The binder covers a face of the large ribosomal subunit protein bL17 made of β-strands, neighboring loops and the edge of a helix, where exposed hydrophobic side chains lie among polar and charged ones.

Target sequence: MRHAYRGRRFNRTAEHRKAMFANMSAALIKHEQIITTLPKAKDLRPVVEKLITLGRIDSVHTRRLAMAQLRDADMVKKLFTVLGPRYKGRPGGYCRIMKAGFRQGDNAPLAVIEFVDRDVDARGKDSGPSQVADAA

Starting nanobody (VHH): QVQLVESGGGLVQAGGSLRLSCAASGSEFRIIAMGWYRQAPGKQRELVAAIASSGYTAYGDFVKGRFTISRGNAKNTVYLQMNSLSVEDTAVYYCAANEPRSEDSASTYWGQGTQVTVSS

The structures are computed, not measured, so every effect on binding is a prediction. Numbering is sequential along each chain, not by an antibody scheme.

At the start, the binder's CDR2 lies along target Q33 to I35, its CDR1 touches target M98 and V112, and its CDR3 runs beside target K99. Framework and CDR3 side chains surround target F102. Each trial modifies the best design so far.

If N98L+E103G is engineered into this binder, the target is predicted to find it an essentially unchanged partner. In CDR3, leucine trades the asparagine's contact with target F102 for A100 and V112, while glycine gives up a salt bridge to target R96. The binder shifts and loses its backbone hydrogen bonds to target K99. New hydrophobic packing may offset the polar losses, and the starting design stays.

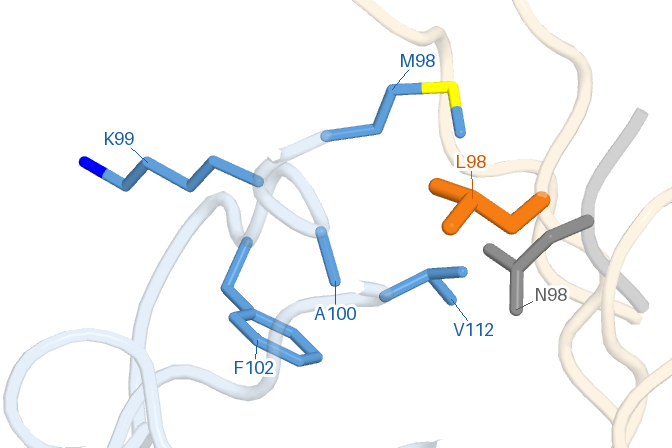
N98L near target A100, F102 and V112, with the old side chain gray, the new one orange and target residues blue. Throughout, dashed lines are the polar contacts of just the one model drawn; some don't hold up in repeat predictions, and the text doesn't count them.

Against this target, the A50Y+S102F variant is predicted to bind far worse than the starting design. In CDR2, A50 only grazes target I35, whereas tyrosine reaches I35, G101 and L110. The new CDR3 phenylalanine finds no lasting partner, where serine brushed target M98. The binder moves, losing packing on target A27 and H31, so the added bulk may be displacing it.

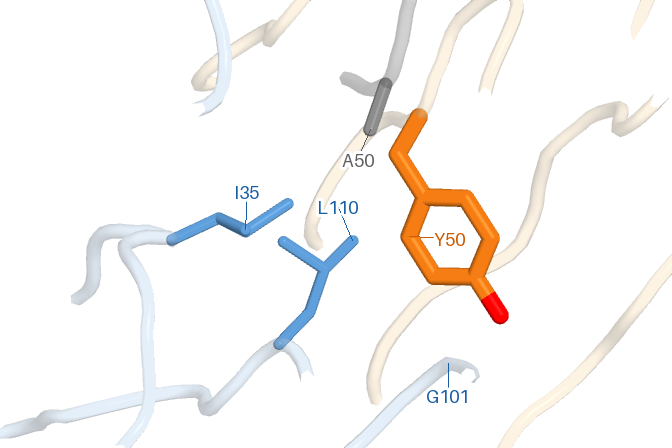
A50Y beside target I35, G101 and L110.

The modeled interface after Y56T+A106K is far less stable than the starting one. Binder Y56 spans target A27, H31, I34 and I35; the shorter threonine hydrogen-bonds to the I35 backbone but packs only against H31 and I34. In CDR3, lysine loses the alanine's backbone pairing with target K99, as does nearby binder D104 in the shifted pose. Either mutation could be responsible.

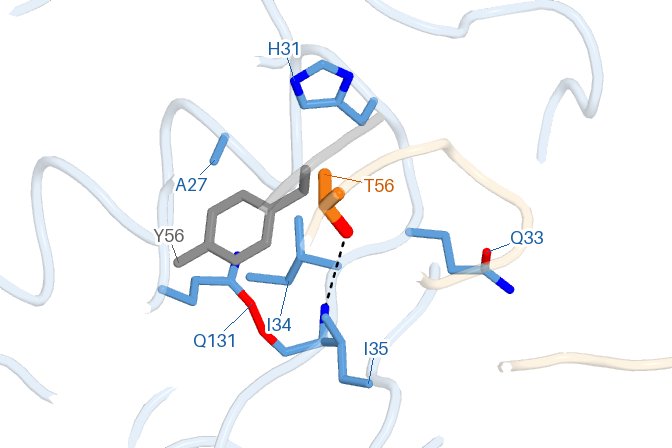
Y56T among target A27, H31, I34 and I35.

Swap in A33G+E103D+D104T and the binder is expected to end up weaker than the starting design. Glycine in CDR1 loses a faint contact with target V112. In CDR3, aspartate keeps the salt bridge to target R96, and threonine keeps the backbone pairing with target K99. The pose changes and binder S54 leaves target H31, but the contacts do not clearly explain the decline.

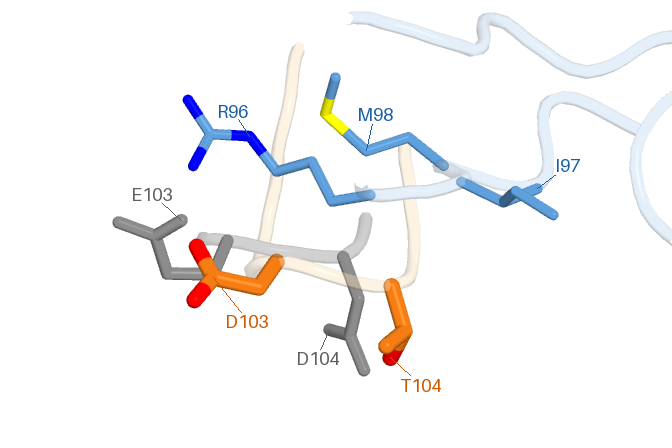
E103D+D104T alongside target R96, I97 and M98.

If I32Y+N98F is built into the starting design, the target is predicted to find it a far looser partner. Binder I32 rests on target M98 and V112, while tyrosine merely skims target Q33. The CDR3 phenylalanine meets target A100 and G101 instead of F102. As the binder repositions, its Y37 leaves target F102 and its S54 loses contacts with target Q33, suggesting that one or both rings fit poorly.

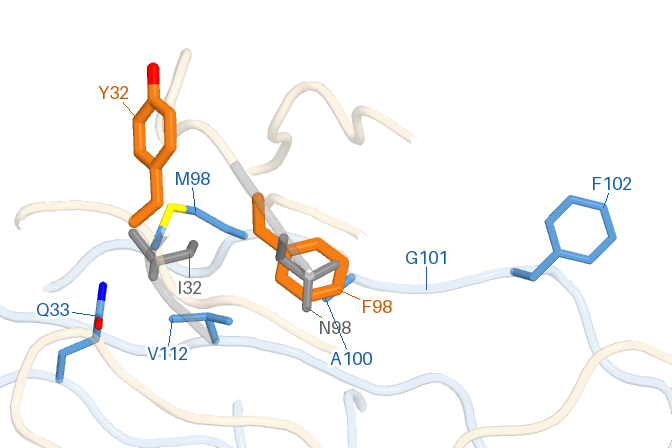
I32Y+N98F with target Q33, M98, A100, F102 and V112.

In the predictions, the Y56F+N98I variant is probably a worse binder than the starting design. Phenylalanine keeps the tyrosine's packing partners and adds target V132, while isoleucine contacts target A100 in place of F102. The binder settles differently, and its S53 loses hydrogen bonds to target Q33 and R118. That may be the cost, though neither mutation can be singled out.

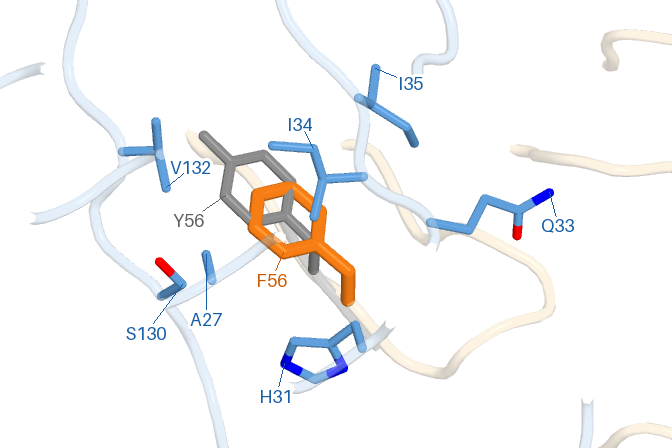
Y56F near target A27, H31, I34, I35 and V132.

The interface after A50F+A58L is computed to be more stable than the starting one. Both CDR2 alanines scarcely reach target I35, and both replacements pack against it. Binder W110 loses contact with target F102, but the overall pose holds. Fuller burial of the hydrophobic I35 is a likely explanation, and this variant becomes the best design so far.

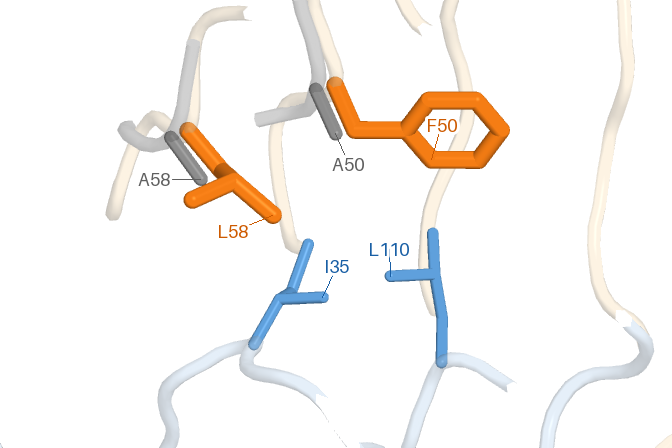
A50F+A58L with target I35 and L110.

Swap in I32Y+F50W and the binder is predicted to end up far weaker than the best design so far. The mutations replace the isoleucine on target M98 and V112 and the phenylalanine on target I35 with larger rings. No reliable binding arrangement emerges, so there are no new contacts to explain the result, and both are dropped.

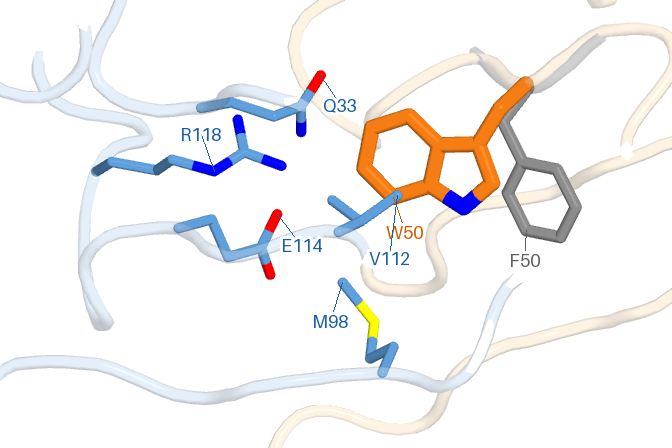
F50W, with the old binder laid onto the new pose and target Q33, M98, V112, E114 and R118 drawn.

If A52V+S53Q+S105D is introduced, the target is expected to find the binder a slightly tighter partner. Valine keeps the alanine's packing on target I35 and extends it to Q33. Glutamine retains a backbone hydrogen bond to target Q33 and a bond to R118, but loses the serine's side-chain bond to Q33. Binder position 105 stays at the fringe of target M98 and K99. With a shift in pose, binder P100 and A106 settle onto target M98. The extra packing may account for the small gain, and all three mutations carry forward.

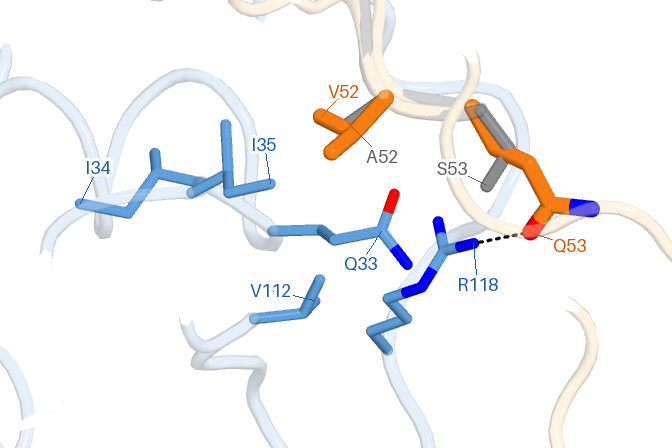
A52V+S53Q beside target Q33, I35 and R118.

Toward this target, the F29R+A33I variant is modeled as about as good a binder as the best design so far. Binder position 29 makes no stable contact either way. Isoleucine turns a glancing contact with target I35 into packing on I35, A100 and V112, but neighboring binder I32 leaves target M98 and V112. This looks like an even exchange, and neither mutation is kept.

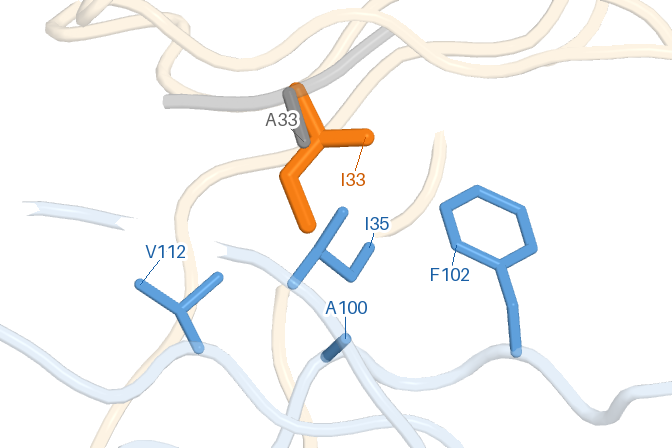
A33I among target I35, A100, F102 and V112.

The predicted interface after F50A+D104G+D105T is about as stable as before. Alanine surrenders the ring's packing on target I35 and L110. Glycine still pairs with target K99, as a backbone bond needs no side chain, and threonine remains peripheral. The pose shifts and binder Y37 engages target R103, perhaps compensating. Binder F50 thus seems dispensable in this setting, although the best design so far retains it.

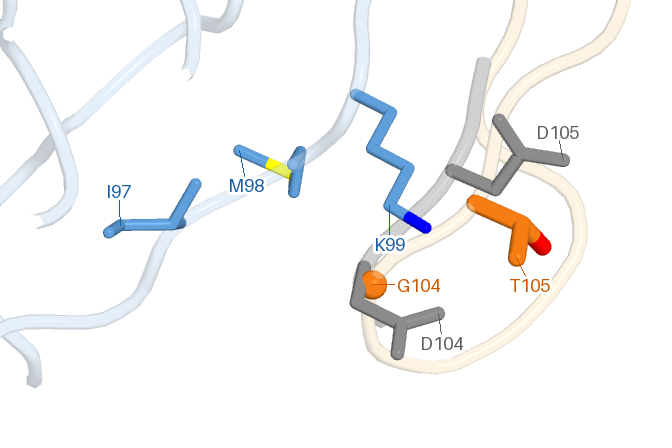
D104G+D105T along target I97, M98 and K99.

Swap in R30G+A33I and the design is expected to bind much like the best design so far, which stays in place. Neither arginine nor glycine at binder position 30 holds on to the target. Isoleucine again covers target I35, A100 and V112 while binder I32 disengages, suggesting that these CDR1 neighbors compete for one hydrophobic patch.

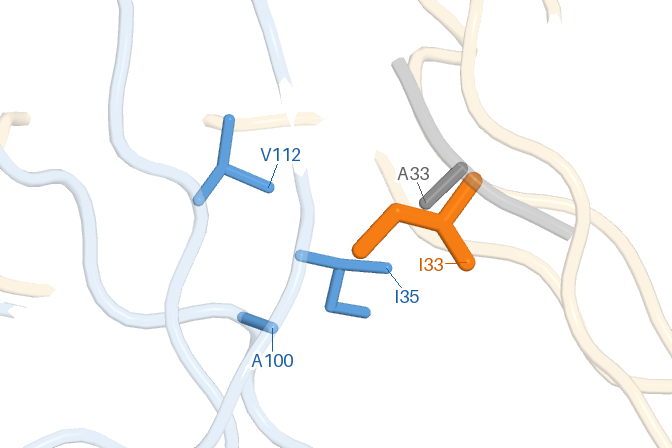
A33I with target I35, A100 and V112.

If F50W+D105Q is engineered in, the target is predicted to find the binder much the same partner, and neither mutation is kept. Tryptophan holds target I35 but loses L110, while glutamine lies more fully against target K99. Elsewhere, binder R30 gains a salt bridge to target E114 and binder W110 leaves target Q104. Since tryptophan is tolerated here, I32Y is the likelier cause of the I32Y+F50W result, though the backgrounds differ.

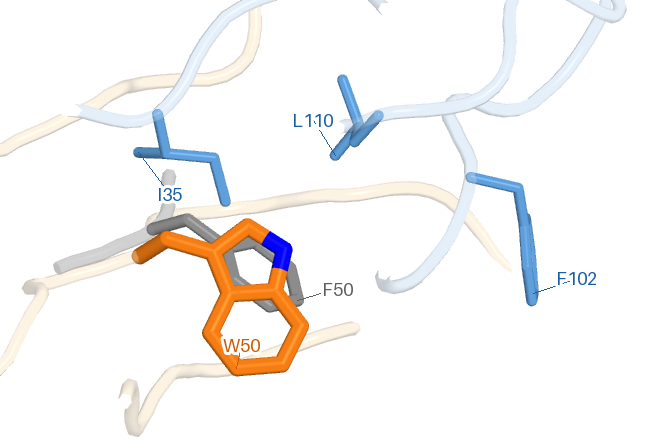
F50W near target I35, F102 and L110.

For this target, the R30G+N98A variant is a better predicted binder than the best design so far, and replaces it. Binder position 30 has no steady partner before or after. Binder N98, which in this background rests on target A100, becomes an alanine that contacts target F102. Binder A96 and W110 also close onto that ring, and binder T108 meets target G101. A small side chain may let F102 seat more snugly, since leucine, isoleucine and phenylalanine here all packed on target A100 instead. R30G brought no gain alongside A33I, which points toward N98A without isolating it.

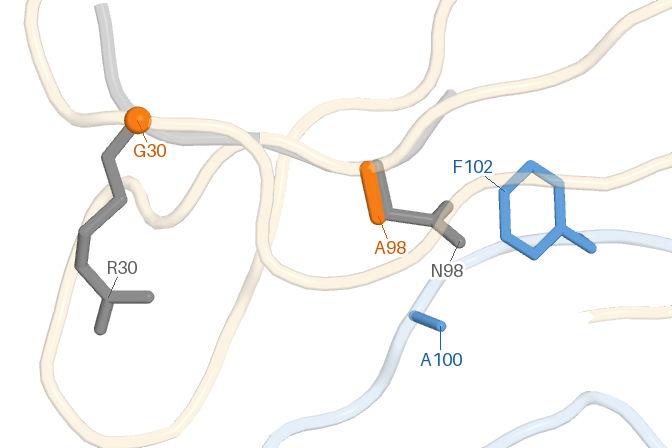
R30G+N98A, with target A100 and F102 drawn.

The best design overall carries R30G+A50F+A52V+S53Q+A58L+N98A+S105D. It is predicted to bind far better than the start, with a confidently modeled interface.

Final sequence: QVQLVESGGGLVQAGGSLRLSCAASGSEFGIIAMGWYRQAPGKQRELVAFIVQSGYTLYGDFVKGRFTISRGNAKNTVYLQMNSLSVEDTAVYYCAAAEPRSEDDASTYWGQGTQVTVSS

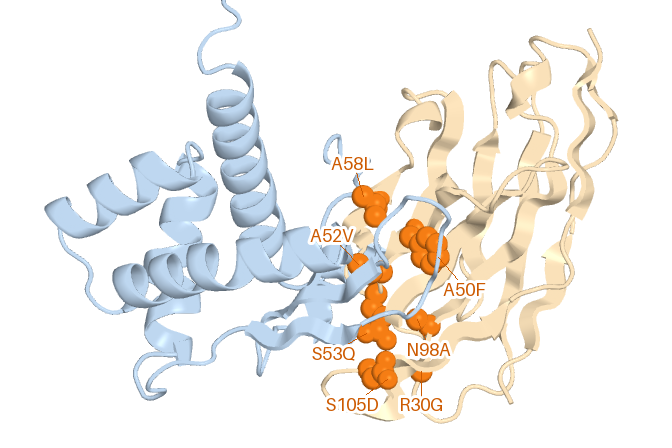
The whole final complex, with the target pale blue, the binder pale orange and side chains that differ from the start as orange spheres.

The predictions favor a binder that covers target I35 and L110 with hydrophobic CDR2 side chains, here F50, V52 and L58, though position 50 shows some latitude. They also favor enclosing target F102 between aromatic residues (binder Y37, F50 and W110) and small ones (A96, A98 and T108). Around these patches, the preferred design keeps an aliphatic I32 on target M98 and V112, an aromatic Y56 against target A27 and H31, and polar residues at 53 and 54 bonding to target Q33 and R118. Its CDR3 offers an acidic side chain to target R96 and pairs with target K99 through the backbone at 104 and 106.

The predictions argue against tyrosine at binder position 32 and against A50Y+S102F, Y56T+A106K and A33G+E103D+D104T, although each of these mutations was tried only in combination. Variants with bulky residues at binder positions 33 or 98 bring no predicted gain, and some at 98 fare worse. Added packing appears most useful where it leaves the neighboring contacts in place.